# Editing a minibinder against ribosomal RNA large subunit methyltransferase H

The target is ribosomal RNA large subunit methyltransferase H from Amygdalobacter.

Target sequence: MQVQIVAVGSVKEKYILTGISDFQKRLRRFCNLSIVEITAQPDQMEARRALKIEADLIRQKWLTKAYKVALTPHGKELSSEELAAKLPKWLEQGNSELTLIIGSSRGLAADIIKECQATWAFGPLTLTHGVARFIAIEQIYRAYKINANEAYHK

Starting binder: MSFYEELYEEIFRELGLPKNSSAQIKVRALVLGAMGDPSEEAMKKRAEKLNKLAKGSKYPIKLSEEQIKKLLEIFKRRMEEKEKQ

In silico complex, binder last:
């Protein structure tokens, strides 16, 4: 099973990188998690153009046949239990391949969102792209834990 | 187990928070913010911002003033213990 994260921008904060690495290691027994970073366009660039360029880069990198999920504030807010129920169904529909797309502070181009089969939101909370990436990976890990061994919440 | 995972688990348990995605995300955001800027003032601002943004959430969580105080106490104690090593 492959879980690909396609994320716009780089993460500089060491504490976030360390946390992502830790969860990625823990995920190895459940899936093959990969992270592909898309070059973010300069903040001064007009937003519509930046989103278009980023969309083209996303399409070059994403697993074309995967089930695609866009992380967007307007998406579906999911509990950990709901994500755990959906995750195996998403993987089944994508022939064991899932791509999660995480945009920049500008979000994602509407065309990218329309090309995805599902949307996911963390609610109305605005997060930096690094924190959003960390939380997405942690929530995927928690979903696998729930499906395998969730009865004991410590 | 990592320091932040132990901090997260204690905060979640001691504040009696629901084990849903929204509560987990919000506590994770607070802990990650604290690792970047551990001051109690910054943590209080993060918690207050969290409370203001609960409106419009499918799974809202608001921290009471008492829960924020307890969060700050746990955070301060754990940070002090880490630095004594």
């Amino acid at each position: 099973m492959q879980v690909q994260i396609v994320a716009v921008g780089s993460v500089k904060e060491k504490y976030i990188l360390t946390g992502i690495s830790d969860f990625q290691k823990r995920l190895r027994r459940f899936c093959n998690l990969s992270i592909v970073e898309i070059t973010a366009q300069p903040d001064q660039m007009e937003a519509r153009r930046a989103l278009k360029i980023e969309a083209d880069l996303i399409r070059q990198k994403w697993l074309t046949k995967a089930y695609k999920v866009a992380l967007t504030p307007h998406g579906k807010e999911l509990s950990s239990e709901e994500l755990a129920a959906k995750l195996p169904k998403w993987l089944e529909q994508g022939n064991s391949e899932l791509t999660l797309i995480i945009g920049s502070s500008r979000g994602l181009a509407a065309d990218i969102i329309k090309e995805c089969q599902a949307t996911w939101a963390f609610g109305p909370l605005t997060l930096t792209h690094g924190v959003a990436r960390f939380i997405a990976i942690e929530q995927i890990y928690r979903a696998y834990k729930i499906n395998a061994n969730e009865a004991y919440h410590k | 187990m990592s320091f932040y995972e132990e901090l997260y688990e204690e905060i979640f348990r001691e504040l009696g928070l629901p084990k849903n995605s929204s509560a987990q995300i919000k506590v994770r955001a607070l802990v990650l913010g604290a690792m970047g800027d551990p001051s109690e003032e910054a943590m209080k601002k993060r918690a207050e911002k969290l409370n203001k943004l609960a409106k419009g959430s499918k799974y809202p969580i608001k921290l009471s003033e008492e829960q924020i105080k307890k969060l700050l106490e746990i955070f301060k104690r754990r940070m002090e213990e880490k630095e004594k090593q």

Every structure and outcome here is a computational prediction, untested by experiment.

## Round 1

With L32F in the binder's second helix and K58M in a loop, predicted affinity falls. Neither version docks reliably in the model, so contacts cannot explain the drop. The starting design remains the running best.

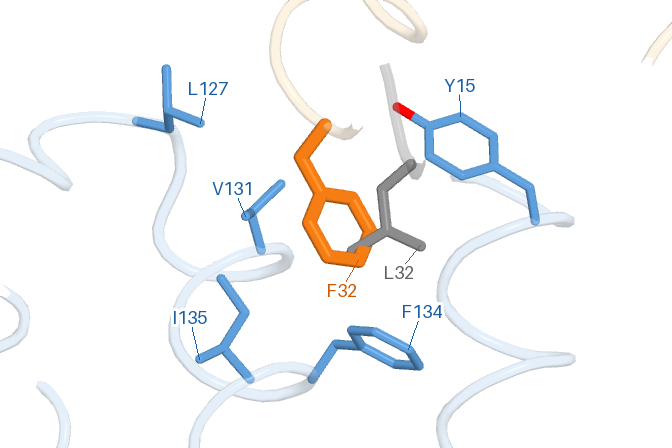
L32F with target Y15, L127, V131, F134 and I135, showing the old side chain in gray, the new in orange and target residues in blue. Only one of the repeated predictions is pictured each time, with dashes for its possible hydrogen bonds; the text counts only contacts that most of the models share.

## Round 2

E9D and Y59N are predicted to weaken binding. They shorten an acid in the first helix and replace an aromatic loop residue with a small amide. The binder's placement stays uncertain, and both are dropped.

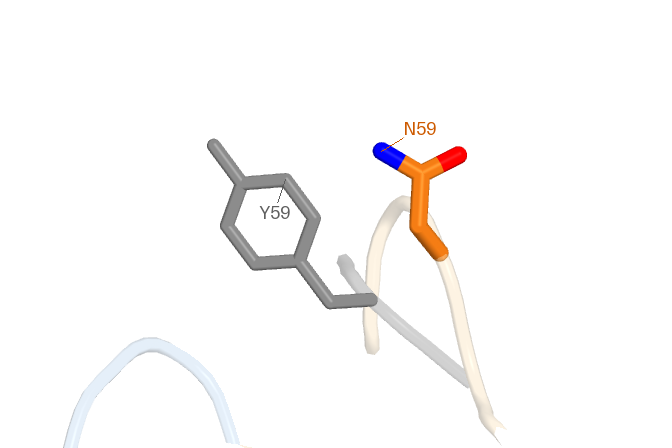
Y59N, with the old binder overlaid on the new pose and no target residue within range.

## Round 3

The loop edit K19R, paired with L32E, scores below the starting design. Glutamate puts a charge at a hydrophobic helix position, but without a dependable pose the cause remains open.

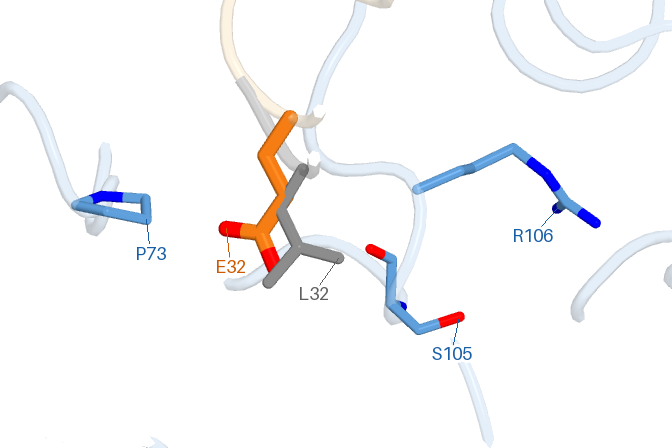
L32E with target P73, S105 and R106, the old binder overlaid on the new pose.

## Round 4

Computed binding goes down with S22R and G56L. These enlarge small residues in the second and third helices, and still no clear binding mode appears. The starting design stands.

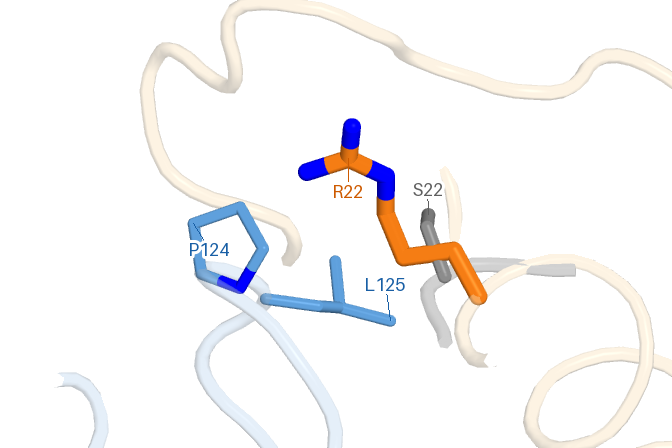
S22R with target P124 and L125, the old binder overlaid on the new pose.

## Round 5

K26M is predicted to boost binding greatly and is carried forward. The binder now takes a definable position, with M26 on its second helix grazing target L125. So light a contact hardly explains the gain. More plausibly, losing lysine's charge lets this face of the helix approach a hydrophobic patch.

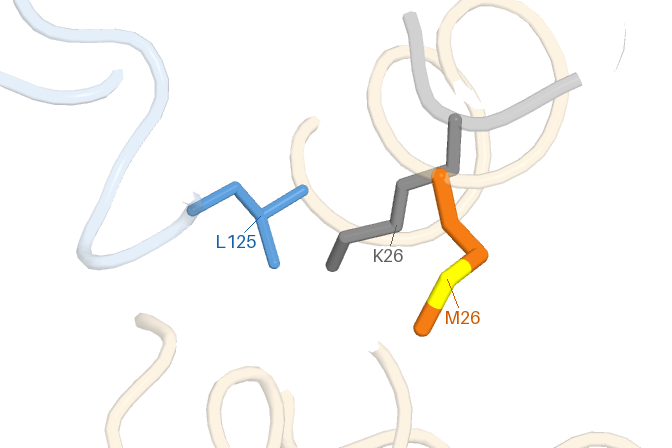
K26M beside target L125.

## Round 6

With G33E and G56K, predicted affinity rises, giving a new running best. E33 brushes target Y15 and V131, while position 56 loses its faint contact with target P124.

Elsewhere, binder Y4 gains packing and a hydrogen bond with target E138, although binder E5 loses a salt bridge to target K145. Replacing flexible glycines may steady the helices, but neither edit can be credited alone.

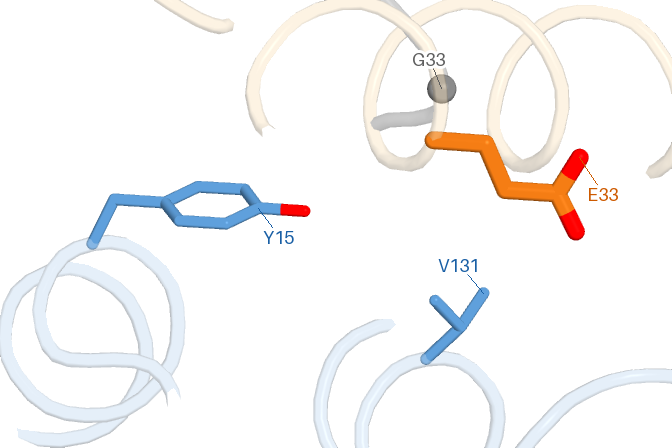
G33E near target Y15 and V131.

## Round 7

Y4W and I25N score far below the running best and are discarded. Binder Y4 lies against target F134 and E138, hydrogen bonding to the latter. Tryptophan loses that bond and rests against target F23 and F134 as the binder moves.

N25 keeps isoleucine's contacts with target F122 and I135 and adds a hydrogen bond to the F122 backbone. Burying an amide among nonpolar side chains may cost more than that bond repays.

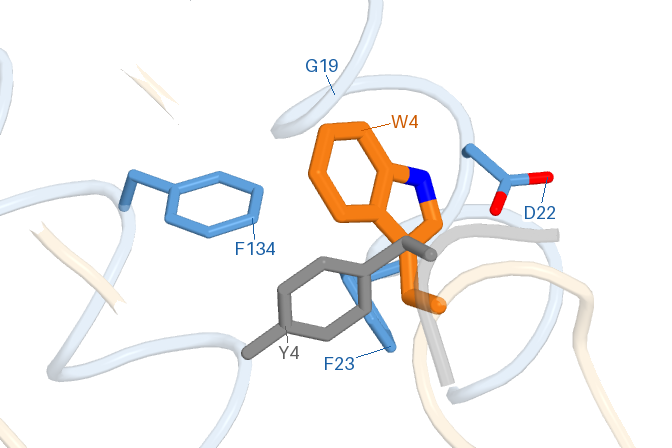
Y4W with target G19, D22, F23 and F134, the old binder overlaid on the new pose.

## Round 8

N20D and L50F are predicted to diminish binding, so neither is kept. The binder's loop asparagine only skims target E81, and aspartate sets a negative charge beside that acid. In the third helix, phenylalanine loses leucine's contact with target L125. Binder Q24 also gives up hydrogen bonds to target S80 and Q139. Repulsion and poorer fit may both contribute.

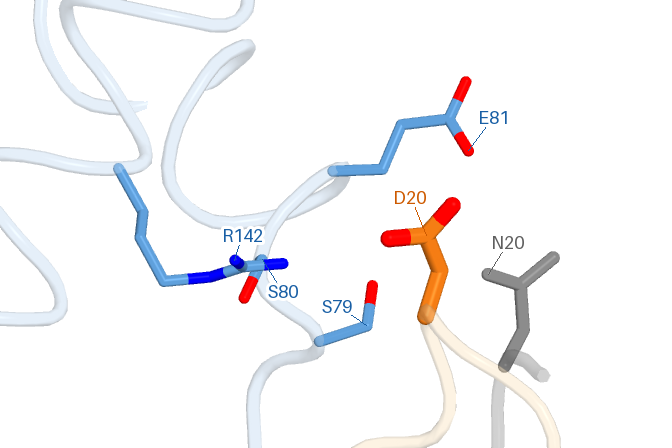
N20D near target S79, S80, E81 and R142.

## Round 9

Computed binding goes down with S2R and E5D, and the pair is dropped. R2 loses serine's light contacts with target D22 and R26. On the first helix, D5 keeps glutamate's salt bridge to target R26 but loses the packing against target F23 and Y152 and the hydrogen bond to Y152. The binder repositions, and aspartate may simply be too short for this aromatic site.

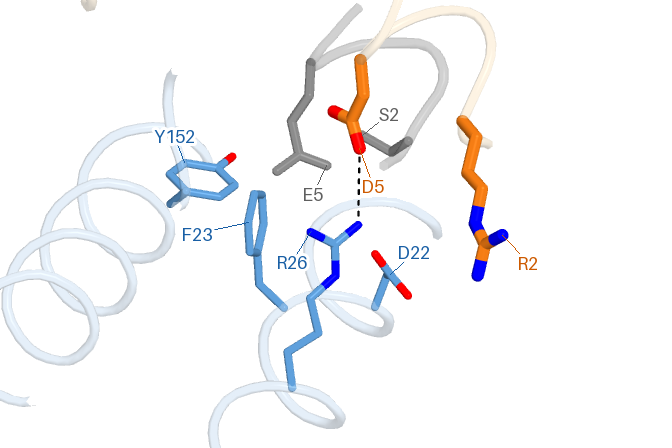
E5D and S2R with target D22, F23, R26 and Y152.

## Round 10

Predicted affinity falls sharply with E5K and K19R, leaving the running best unchanged. Lysine turns the salt bridge with target R26 into a meeting of positive charges and loses the aromatic contacts too. Binder position 19 has no lasting contact in either form, so the charge reversal is the likelier cause.

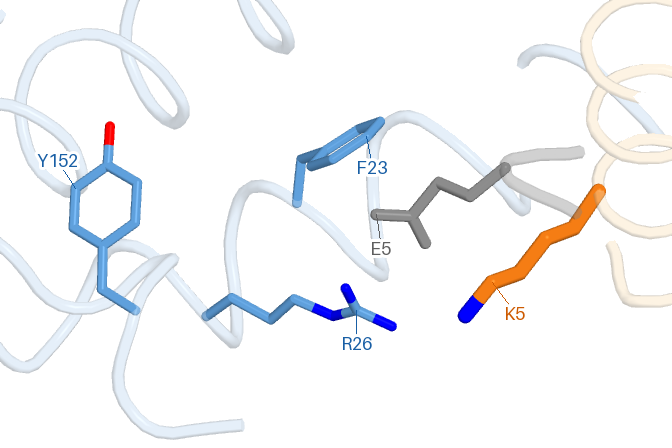
E5K with target F23, R26 and Y152.

## Round 11

S2G and L53Q are predicted to strengthen binding, and both are retained. G2 just grazes target R26. On the third helix, Q53 preserves leucine's contact with target L125, extends to T126, and hydrogen bonds to that threonine's side chain and backbone. Glutamine seems to suit a site where nonpolar surface adjoins polar groups.

The binder also resettles, bringing its K56 against target P124 and its K58 against target E77, while its Y4 leaves target E138.

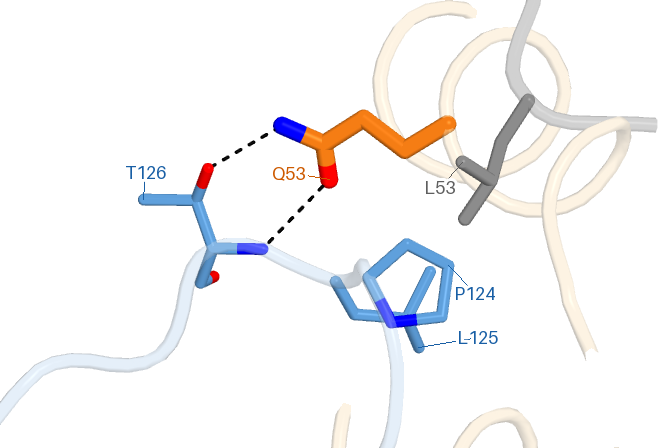
L53Q with target P124, L125 and T126.

## Round 12

Q24E with R46M scores above the running best and replaces it. Binder Q24 already hydrogen bonds to target S80. Glutamate sits more snugly and also bonds to the S80 backbone, plausibly because a carboxylate accepts hydrogen bonds well at the start of a helix.

M46 gives up arginine's bond to the target T126 backbone. Meanwhile binder Y8 meets target E138, and binder S21 meets target E77 and L78. The two edits' shares cannot be separated.

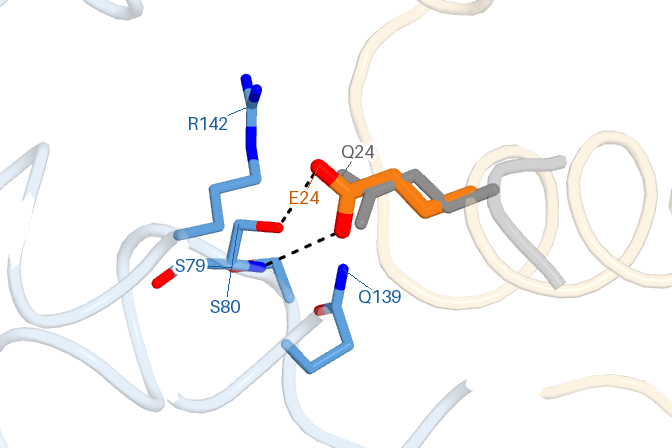
Q24E near target S79, S80, Q139 and R142.

## Round 13

M1G and K19R leave computed binding essentially level and are not adopted. Glycine loses methionine's contact with target A151, while arginine, like lysine, holds a positive charge near target R142. Binder E24 loses its hold on target S80, perhaps offset by new salt bridges from binder E5 and E9 to target K145 and R142, respectively.

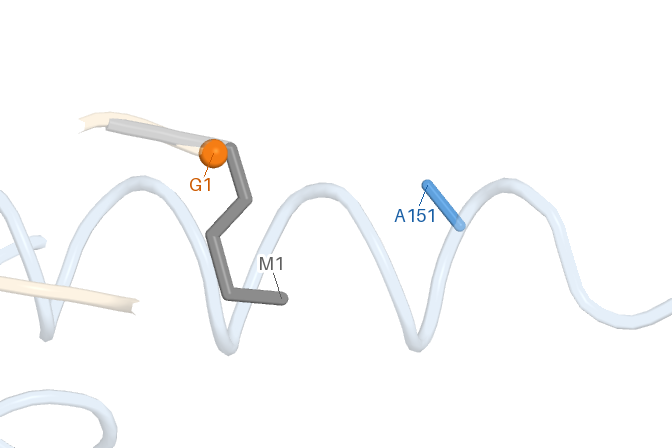
M1G beside target A151.

## Round 14

I61V and K62N are predicted to weaken binding severely and are discarded. Neither loop position engages the target before or after, so direct contacts offer no explanation. Binder S22 and K58 both lose interactions with target E77, suggesting that this loop may help position the interface.

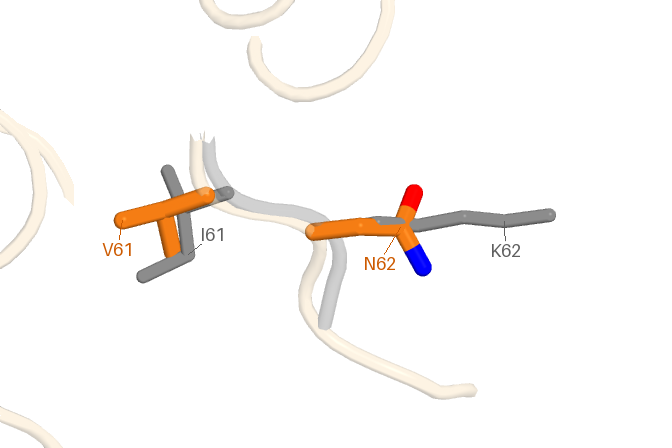
I61V and K62N, with no target residue near enough to draw.

## Round 15

With E9D alone, predicted affinity holds about steady, and the running best stays. Aspartate forms a salt bridge to target R142 that glutamate lacked, but binder E5 loses its packing against target Y152 and binder S22 its bond to target E77. An added ion pair need not bring a net gain.

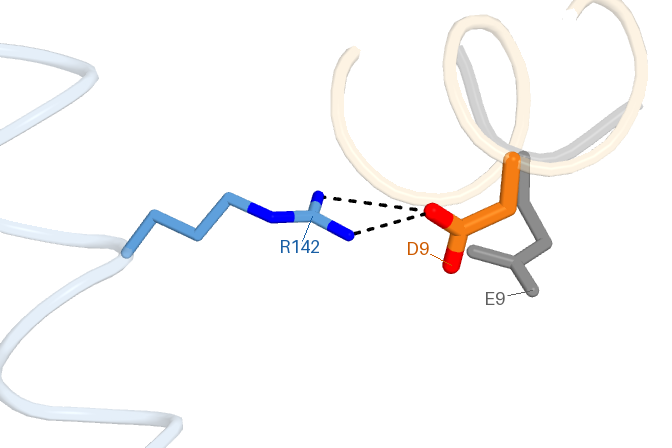
E9D beside target R142.

## Round 16

Computed binding goes down steeply with Y4P and K56A, so both are dropped. Proline loses tyrosine's contacts with target F23 and F134, and alanine loses lysine's contact with target P124. Binder F3 moves onto the two phenylalanines without rescuing the design. The lost packing is a likely cause, and proline may also distort the first helix.

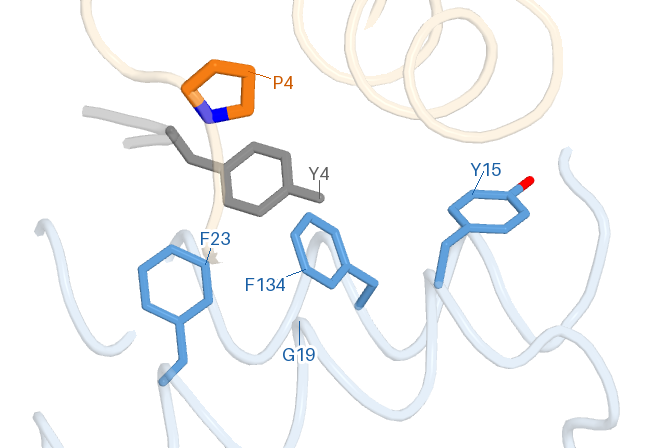
Y4P with target Y15, G19, F23 and F134.

## Round 17

K19R and S22Y are predicted to diminish binding substantially and are not kept. Position 19 remains near target R142. Tyrosine retains serine's hydrogen bond to target E77 and adds packing against E77, G123 and P124, but binder S21 loses contact with target E77 and L78. Since K19R was tolerated alongside M1G, crowding by the ring is the more plausible cause.

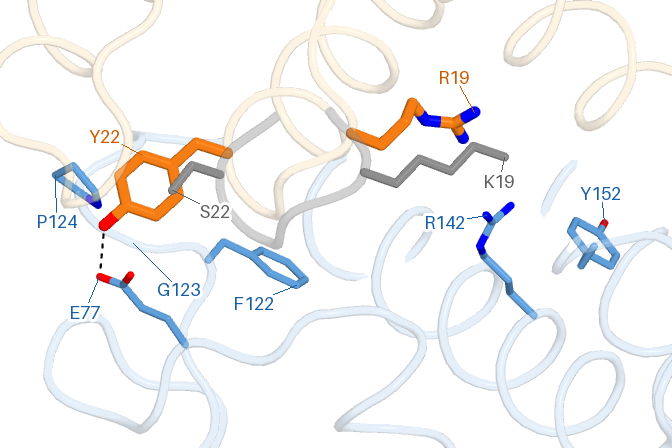
S22Y and K19R with target E77, F122, G123, P124, R142 and Y152.

## Round 18

L7A scores about level with the running best and is not taken up. Neither side chain at this first-helix position makes lasting contact with the target. Small changes elsewhere, including binder Y4 replacing Y8 against target E138, appear to balance out.

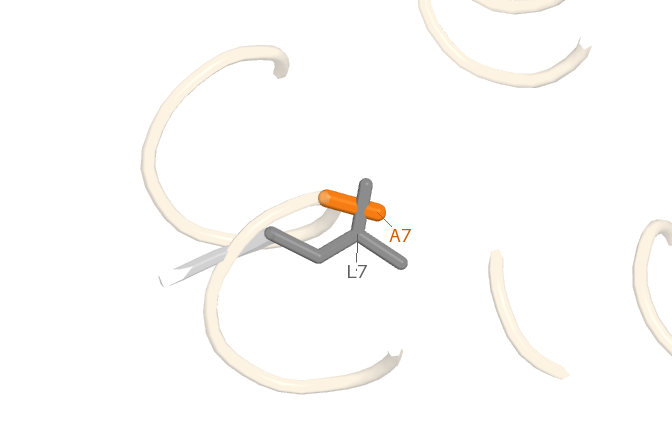
L7A, with no target residue close enough to show.

## What the target wants from a binder

The best design overall comes from round 12 and carries S2G, Q24E, K26M, G33E, R46M, L53Q and G56K. Its interface is modelled with confidence, and its predicted affinity is far above that of the start.

Final binder: MGFYEELYEEIFRELGLPKNSSAEIMVRALVLEAMGDPSEEAMKKMAEKLNKQAKKSKYPIKLSEEQIKKLLEIFKRRMEEKEKQ

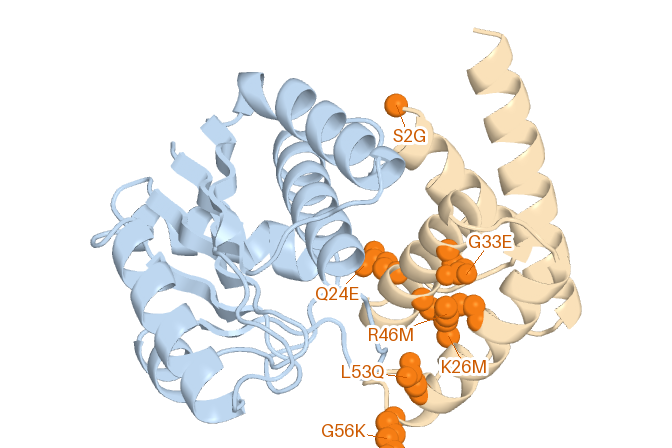
The final complex, with the target pale blue, the binder pale orange and side chains that differ from the start as orange spheres.

The predictions favor hydrophobic cover for the target's nonpolar surface: binder Y4 on F23 and F134, I25 on F122, L32 on V131, F134 and I135, and L50 on L125. Methionine in place of lysine at binder position 26 gives the only gain traceable to a single edit.

Around this core, they favor polar side chains of suitable reach. Binder E5 hydrogen bonds to target Y141 and lies against Y152, E24 bonds to target S80, and Q53 to target T126. Binder R28 pairs with target E138, and K56 rests on target P124. The small binder serines at 21 and 22 fit against the target loop around E77.

The predictions disfavor a shorter or positive residue at binder position 5, an acid at 20, bulk at 22 or 50, a polar residue at 25, tryptophan or proline at 4, and changes to the loop at 61 and 62. Each of these warnings comes from paired edits, so the blame on any one position is tentative.